# An antibody Fv against a MarR-family regulator

The starting design was an antibody Fv modelled against a MarR-family DNA-binding transcriptional regulator from Alphaproteobacteria. All structures and binding effects here are computed predictions, not experimental findings.

Target: MTDQKSGMDKAMAEDTRPENRETAPLLALESFLPYRLNLVSETVSQAFASLYETQFGIARPEWRVIALLGQYGQLTAKTIGERSAMHKTKVSRAVASLEKRKLVVRTPNPDDMRESFVELAHEGQAIYEAIVPQALAFTKALHESLSAAQRDVLDDMLERIMERVKTLRQQGL

Starting design: VH: DVQLQESGPGLVKPSQSLSLTCTVTGYRITGIYAWNWIRQFPGNELEWMGYIESFSFVEYNPSLKSRISITRDTSKNQFFLQLNPVTTEDTATYYCARQDQQTRTIDYWGQGTLVTVSA VL: DIKMTQSPSLMSASPGEKVTMTCSASSSITYAYWYQQKPRSSPKPWIYLTSNLASGVPARFSGSGSGTSYSLTISSMEAEDAATYYCQQGNRIPFTFGAGTKLEIK

Here is the predicted structure of the unmutated complex.
């Protein structure tokens, strides 16, 4: 490994002038909406996750499955993926892990034998019910930094971004 | 004050499409609530038909799944019911209603609109 | 589908009487919901999460129950309580309503 600093210092001694060459454009992450949304989402999700991971050994993908089933009852893996924004392989792994722990059950769809419904088993429902009050307390604490008007605007902005992405994807992006 | 108002044709012929609009004032439909269609038959039986919620996710009564569509127009603060095709058994008073997803309470109901399906 | 069976379908009570009506689910549910409906009016939320009174509901109303058996009680009947009461489950889609109990004043 060569000492680039020694060679660079000699070659660059008289080149300490202000840089006037055209530089390649940078992507400023502080203005790149996908990065910003992901950072907030991951930070918030991770803060809540330590609670149920510690108490129940539930990973974040597994909690997303449990939460959806607790709210909606029965869902297909496809619908779980759509509503959690998880790739199908991640959904499959999470459902399989929960099934092995007997927290969910599968039942055949009588109207389409190629798919199964997933729902919480008795123990899965009990875990869901134990986490819900803590989830509600967590989101209440988050909201205390926002006025009611700010919460309404936030809801609207999230909806608008989702609608815009759907439109762009229909146009081939 | 949150208000919901149903509108649409009161008479529809069998085999055609039923289309209703719910106009919401006093609250934005882009919020965290679910927006439901519920109907009441002439014998007073209530039937939940389905809802649309955040990010335009829908849930439908399986008995209606092949015939029902619920959509929304967030710029007009409206959501819509389509039921196609209809039969005389679809004659009912149609309500739109707001549902709190945390408590699951259906807290605001429209006045209802009677739709008669007959030849 | 979870069927909700209300009993009785029709009942009468004099002012001051205690009124109890019941709602039975065909399989276990977590919470029951009750709605009051008067003629030519839309249903109004009355009791939610089994036992919580909706806004504006008089304290003489109460709800109770668990599993498959739920009830709505009026401790002392008032004339204004004459209405039809529907129970509803929100535990599993499709959400389902009972056929209603019509309560009349004597």
């Amino acid at each position: 490994m060569t000492d680039q600093k020694s060679g660079m210092d000699k070659a660059m001694a008289e080149d300490t002038r202000p840089e006037n060459r055209e530089t390649a454009p940078l992507l400023a992450l502080e203005s790149f909406l996908p990065y910003r949304l992901n950072l907030v989402s991951e930070t918030v999700s991770q803060a809540f996750a330590s609670l149920y991971e510690t108490q129940f050994g539930i990973a974040r993908p597994e909690w997303r499955v449990i939460a959806l089933l607790g709210q909606y009852g029965q869902l297909t893996a496809k619908t779980i993926g759509e509503r959690s924004a998880m790739h199908k392989t991640k959904v499959s792994r999470a459902v399989a892990s929960l099934e092995k722990r007997k927290l969910v059950v599968r039942t055949p769809n009588p109207d389409d034998m190629r798919e199964s419904f997933v729902e919480l088993a008795h123990e899965g429902q009990a875990i869901y019910e134990a986490i819900v009050p803590q989830a509600l307390a967590f989101t209440k604490a988050l909201h205390e930094s926002l006025s009611a008007a700010q919460r309404d605007v936030l809801d609207d902005m999230l909806e608008r971004i989702m609608e815009r992405v759907k439109t762009l994807r229909q146009q081939g992006l | 004050d949150v208000q919901l108002q149903e509108s649409g044709p009161g008479l529809v012929k069998p085999s055609q499409s039923l289309s209703l609009t719910c106009t919401v004032t006093g609250y934005r439909i882009t919020g965290i609530y679910a927006w439901n269609w519920i109907r009441q038959f002439p014998g007073n039986e209530l039937e939940w038909m389905g809802y649309i919620e955040s990010f335009s996710f829908v849930e439908y009564n399986p008995s209606l799944k092949s015939r029902i569509s619920i959509t929304r127009d967030t710029s007009k603060n409206q959501f819509f019911l389509q039921l196609n095709p209809v039969t005389t058994e679809d004659t009912a008073t149609y309500y739109c209603a707001r549902q709190d997803q945390q408590t699951r309470t259906i807290d605001y109901w429209g006045q209802g609109t009677l739709v008669t399906v007959s030849a | 589908d979870i069927k909700m069976t209300q009993s009785p379908s029709l009942m009468s009570a004099s002012p001051g009487e205690k009124v109890t009506m019941t709602c039975s689910a065909s399989s276990s549910i977590t919470y029951a919901y009750w709605y009051q409906q008067k003629p030519r009016s839309s249903p109004k939320p009355w009791i939610y999460l089994t036992s919580n009174l909706a806004s504006g509901v008089p304290a003489r109303f109460s709800g109770s129950g668990s599993g498959t058996s739920y009830s709505l009680t009026i401790s002392s009947m008032e004339a204004e309580d004459a209405a039809t009461y529907y129970c509803q489950q929100g535990n599993r889609i499709p959400f389902t309503f009972g056929a209603g109990t019509k309560l009349e004043i004597k």

Numbering is sequential along each chain. Binder residues carry VH or VL, and residues without a prefix belong to the target.

VH made most of the initial contacts. Along an acidic target helix, VH F55 lay against L158, E159 and M162, while VH R28 and VH R72 formed salt bridges. VH E53 and VH E59 paired with R83, VH F57 rested against it, and VH E53 also hydrogen-bonded to Y72. VL contributed a salt bridge from VL R92 to E119. Each round was built on and compared with the reference, the best design up to that point.

## The VL loops and CDR-H2

Round 1 combined VL T30R, VL N91H and VL F95Y, which together were predicted to benefit binding. In CDR-L1, the threonine had only grazed E129, whereas the longer, positive arginine formed a salt bridge with it and both packed against and hydrogen-bonded to Q125. In CDR-L3, VL H91 made a backbone-to-backbone hydrogen bond with Q74 and also bonded to E119, where the asparagine had no lasting contact. VL Y95 newly brushed Y72. VL thus engaged more of the target, though no single replacement could be credited. All three entered the reference.

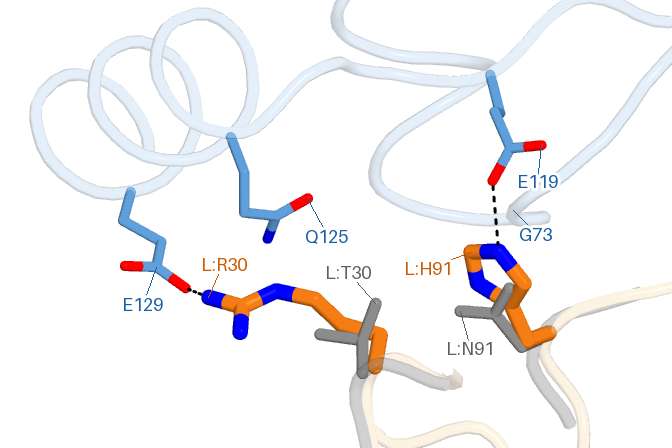
VL N91H and VL T30R near target G73, E119, Q125 and E129, with the old binder overlaid on the new pose, old side chains gray, new ones orange and target residues blue. Each close-up shows one of several predicted models, with close polar atoms joined by dashes; the text goes by what most predictions agree on, which may be fewer bonds.

With VH F55K in round 2, the modelled complex appeared far less stable than the reference. The CDR-H2 phenylalanine had covered L158, E159 and M162, with its backbone hydrogen-bonded to E159 and K166. Lysine kept only the contact with M162. Despite the acids nearby, this spot seemed to suit a broad nonpolar ring better than a flexible, charged chain.

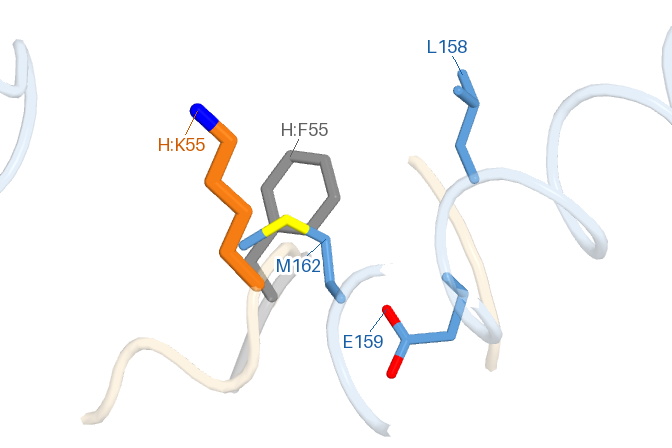
VH F55K beside target L158, E159 and M162.

In round 3, VL R30K was computed to be unfavorable for binding. Lysine preserved the salt bridge with E129 but lost both the hydrogen bond and the packing with Q125, and VH R104 came away from Y72. Charge alone was apparently insufficient, perhaps because arginine's flat guanidinium group can donate hydrogen bonds in more directions. The arginine stayed.

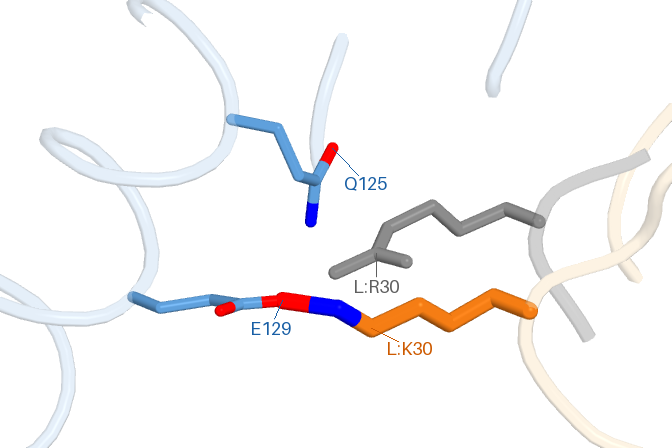
VL R30K with target Q125 and E129.

## CDR-H1 and the acidic helix

Round 4 tried VH T30R, which was binding-neutral in the prediction. Threonine had rested on E159, and arginine kept that contact while adding packing on D156 and salt bridges with D152 and D156. Exposed ion pairs often barely repay the cost of shedding water, which may explain the lack of a gain. It was not kept.

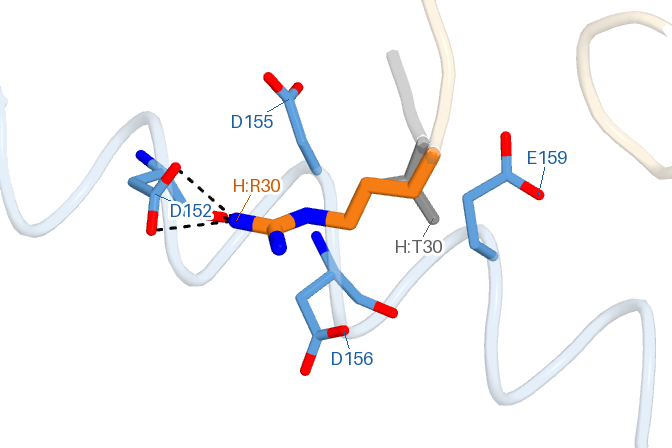
VH T30R facing target D152, D155, D156 and E159.

Round 5 made the replacement VH I32Y, and predicted binding improved. Neither residue held a lasting contact with the target, but the VH G31 backbone and VH S54 both gained hydrogen bonds to E159. Elsewhere, VL D1 came near the like-charged D111. The tyrosine may have acted indirectly, by settling the surrounding loops against the helix. It joined the reference.

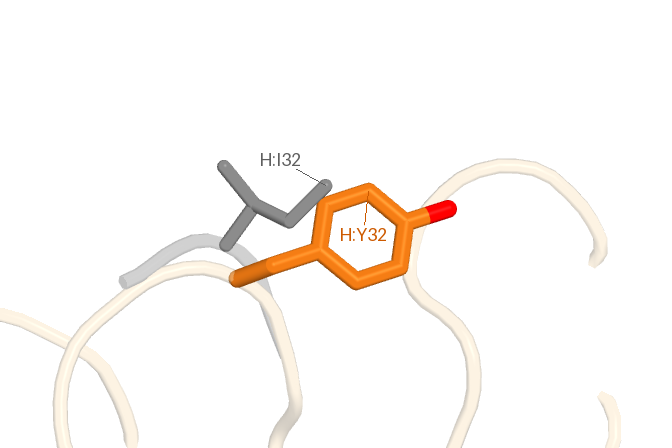
VH I32Y, with no target residue close enough to be drawn.

For VH G31N in round 6, the predicted binding moved in neither direction. Glycine's backbone hydrogen bond to E159 gave way to glancing contacts between the asparagine and D152 and D155. That bond therefore seemed dispensable, and unlikely to explain the previous round by itself. Glycine was retained.

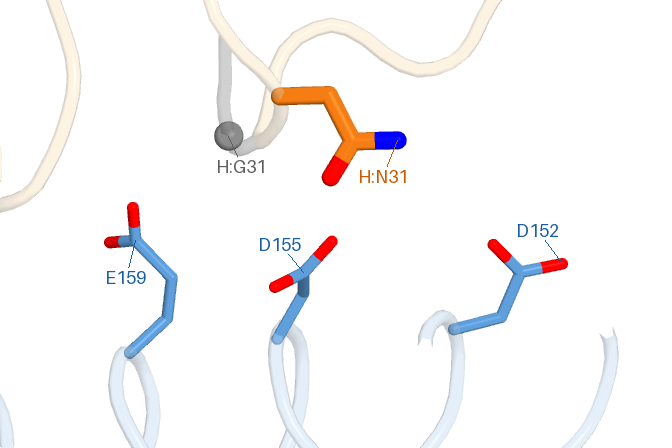
VH G31N near target D152, D155 and E159.

## CDR-H2 and the surrounding loops

In round 7, VH F55G was predicted to harm binding. Glycine kept the backbone hydrogen bonds to E159 and K166 but had no side chain to lay on L158, E159 and M162. The VH R28 salt bridges and the VH G31 hydrogen bond also disappeared. Together with the larger loss for lysine, which forfeited the backbone bonds too, this suggested that both ring and backbone mattered. Phenylalanine stayed.

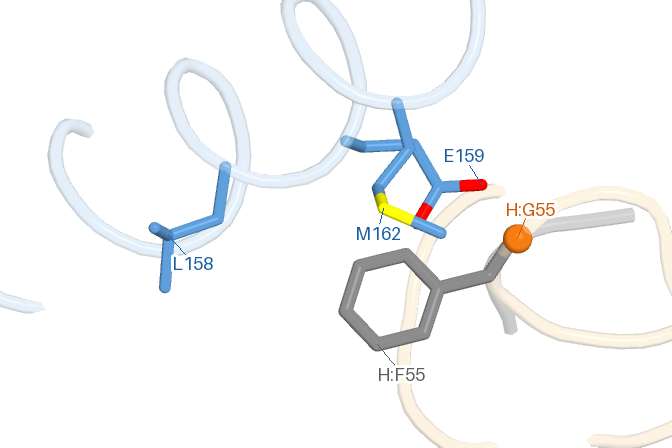
VH F55G beside target L158, E159 and M162.

Carrying VH Y51N, VH F57W and VL R92P in round 8, the modelled complex appeared less stable than the reference. VH N51 lost the tyrosine's faint contacts with Y72 and R83, while VH W57 lay on R83 as phenylalanine had. VL P92 still packed on Q74 but gave up the arginine's hydrogen bond to it and its contact with F117. VH R104 also left Y72. The loss could not be assigned to any one replacement, and none was kept.

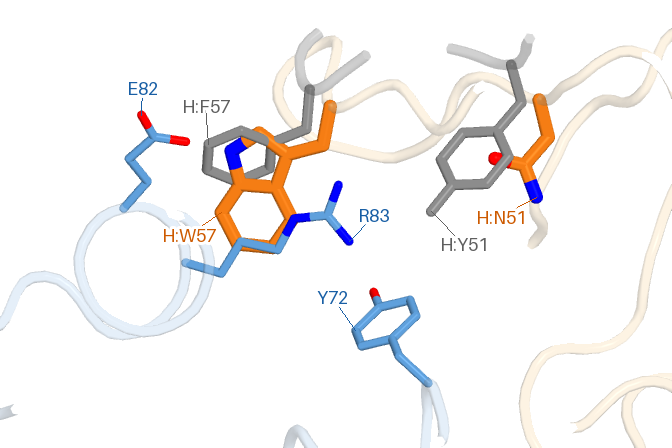
VH F57W and VH Y51N near target Y72, E82 and R83.

In round 9, VH R28G in CDR-H1 was computed to be neutral for binding. Arginine had formed salt bridges with D152 and D155, whereas glycine made no lasting contact. As in round 4, ion pairs at this end of the helix seemed to be worth little. The reference was unchanged.

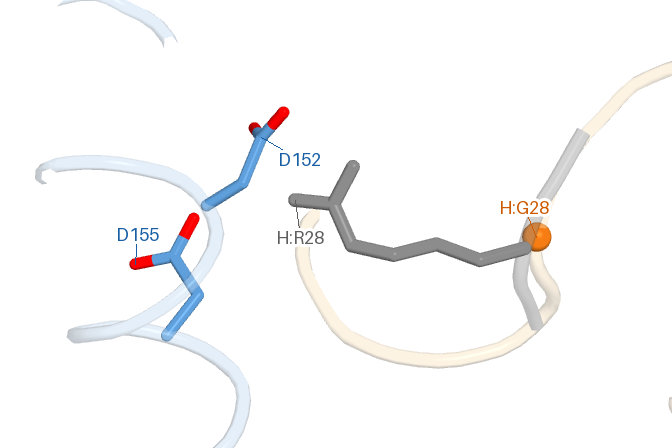
VH R28G with target D152 and D155.

Round 10 tested VH Y51F, predicted to be neither a gain nor a loss for binding. Both rings only skimmed Y72 and R83, so the tyrosine hydroxyl appeared unnecessary. Phenylalanine was not adopted.

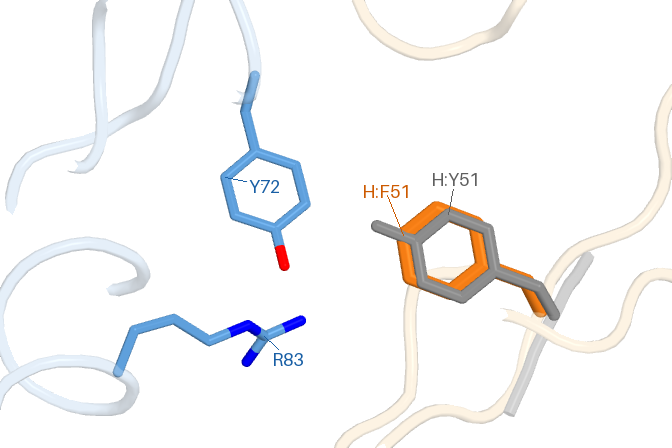
VH Y51F near target Y72 and R83.

## The VL loops and the edge of CDR-H1

Round 11 introduced VL G90D in CDR-L3, and modelled binding improved. Aspartate, like glycine, made only marginal contact with Y72. However, VL R30 left Q125 and now hydrogen-bonded to the backbone of both G70 and Q71, while VL D1 moved away from D111. The aspartate may have helped to position the VL loops, although its own contacts did not explain the gain. It was carried forward.

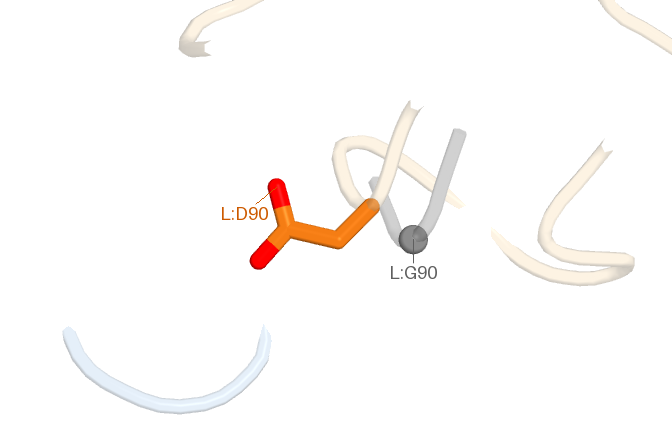
VL G90D, with no target residue close enough to be drawn.

With the reversion VL R30T in round 12, predicted binding went down. Arginine had reached the backbone of G70 and Q71, but the short threonine held no lasting contact. Backbone carbonyls near a helix end are good partners for a positive hydrogen-bond donor, which may be why arginine suited this site. This single replacement supported a contribution from VL R30 itself, and the arginine remained.

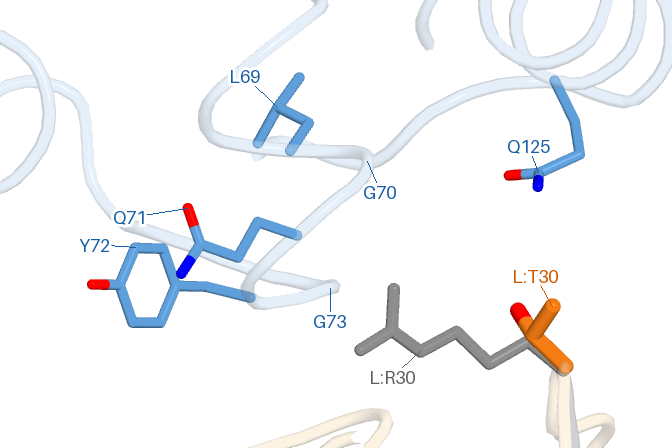
VL R30T near target G70, Q71 and Q125.

In round 13, VH R28K was inconsequential for computed binding. Lysine lost the salt bridges with D152 and D155 and the packing on D155, and made no lasting contact of its own. This agreed with the glycine result in suggesting a tolerant position. The reference again stood.

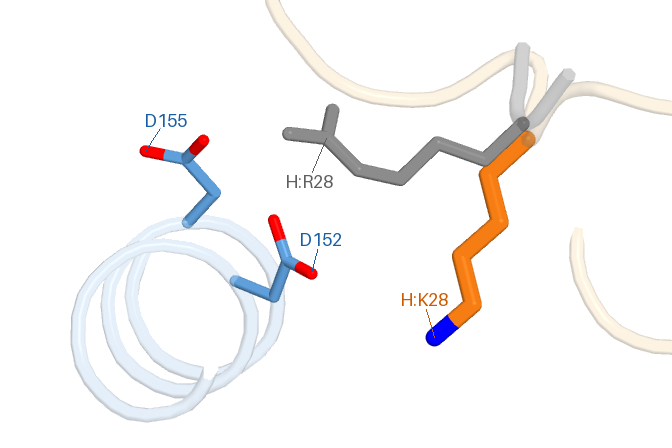
VH R28K with target D152 and D155.

Carrying VH R28K, VL R30Y and VL Y95F in round 14, the complex was predicted to be less stable than the reference. VH K28 again lost the aspartate contacts. VL Y30 rested on Q125 instead of bonding to the G70 and Q71 backbone, and VL F95 no longer brushed Y72. Since VH R28K alone had been neutral, the VL changes were the likelier cause. Losing VL R30 fitted rounds 3 and 12, but its effect was not separated from that of VL Y95F. None was kept.

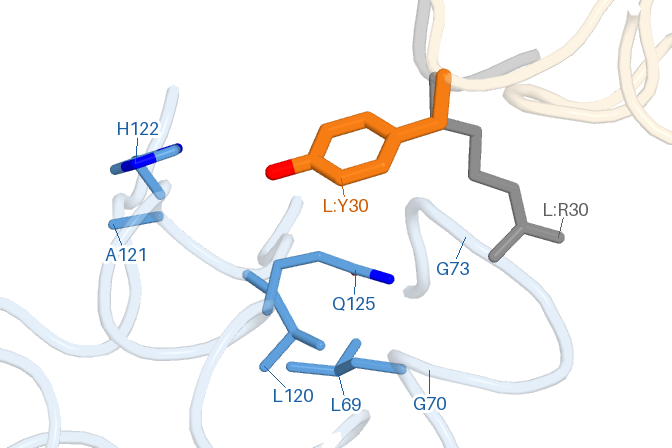
VL R30Y near target G70, G73 and Q125.

## The resulting complex

The best design came from round 11 and carried VH I32Y with VL T30R, VL G90D, VL N91H and VL F95Y. Its predicted binding was far better than that of the start, and its interface was modelled with confidence.

Final design: VH: DVQLQESGPGLVKPSQSLSLTCTVTGYRITGYYAWNWIRQFPGNELEWMGYIESFSFVEYNPSLKSRISITRDTSKNQFFLQLNPVTTEDTATYYCARQDQQTRTIDYWGQGTLVTVSA VL: DIKMTQSPSLMSASPGEKVTMTCSASSSIRYAYWYQQKPRSSPKPWIYLTSNLASGVPARFSGSGSGTSYSLTISSMEAEDAATYYCQQDHRIPYTFGAGTKLEIK

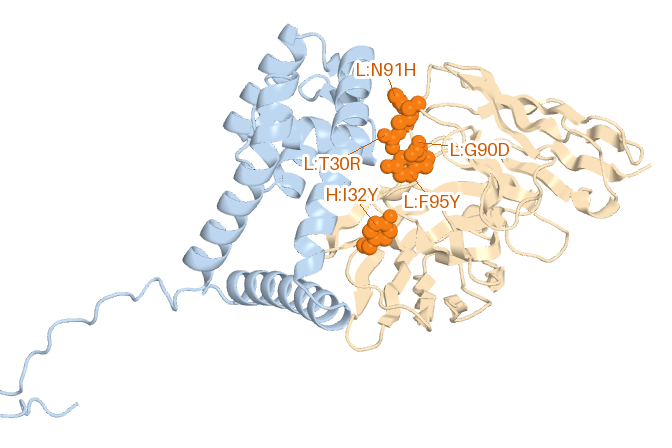
The whole final complex, with the target pale blue, the binder pale orange and side chains that differ from the start as orange spheres.

## What this target wants

The predictions favored two anchors. One was an aromatic ring at VH 55 lying on L158, E159 and M162, with its backbone bonded to E159 and K166. The other was arginine at VL 30, donating hydrogen bonds to the G70 and Q71 backbone or engaging Q125 and E129. They also favored VH Y32 and VL D90, apparently through indirect effects.

The best model also placed the acidic VH E53 and VH E59 and the aromatic VH F57 around R83, and VL H91 against Q74 and E119, though none of these was tested alone.

The predictions argued against lysine or glycine at VH 55, and against lysine, threonine and probably tyrosine at VL 30. VH 28, 30 and 31 tolerated the replacements tried, as did VH 51 with its ring preserved. Salt bridges to D152, D155 and D156 offered little predicted return.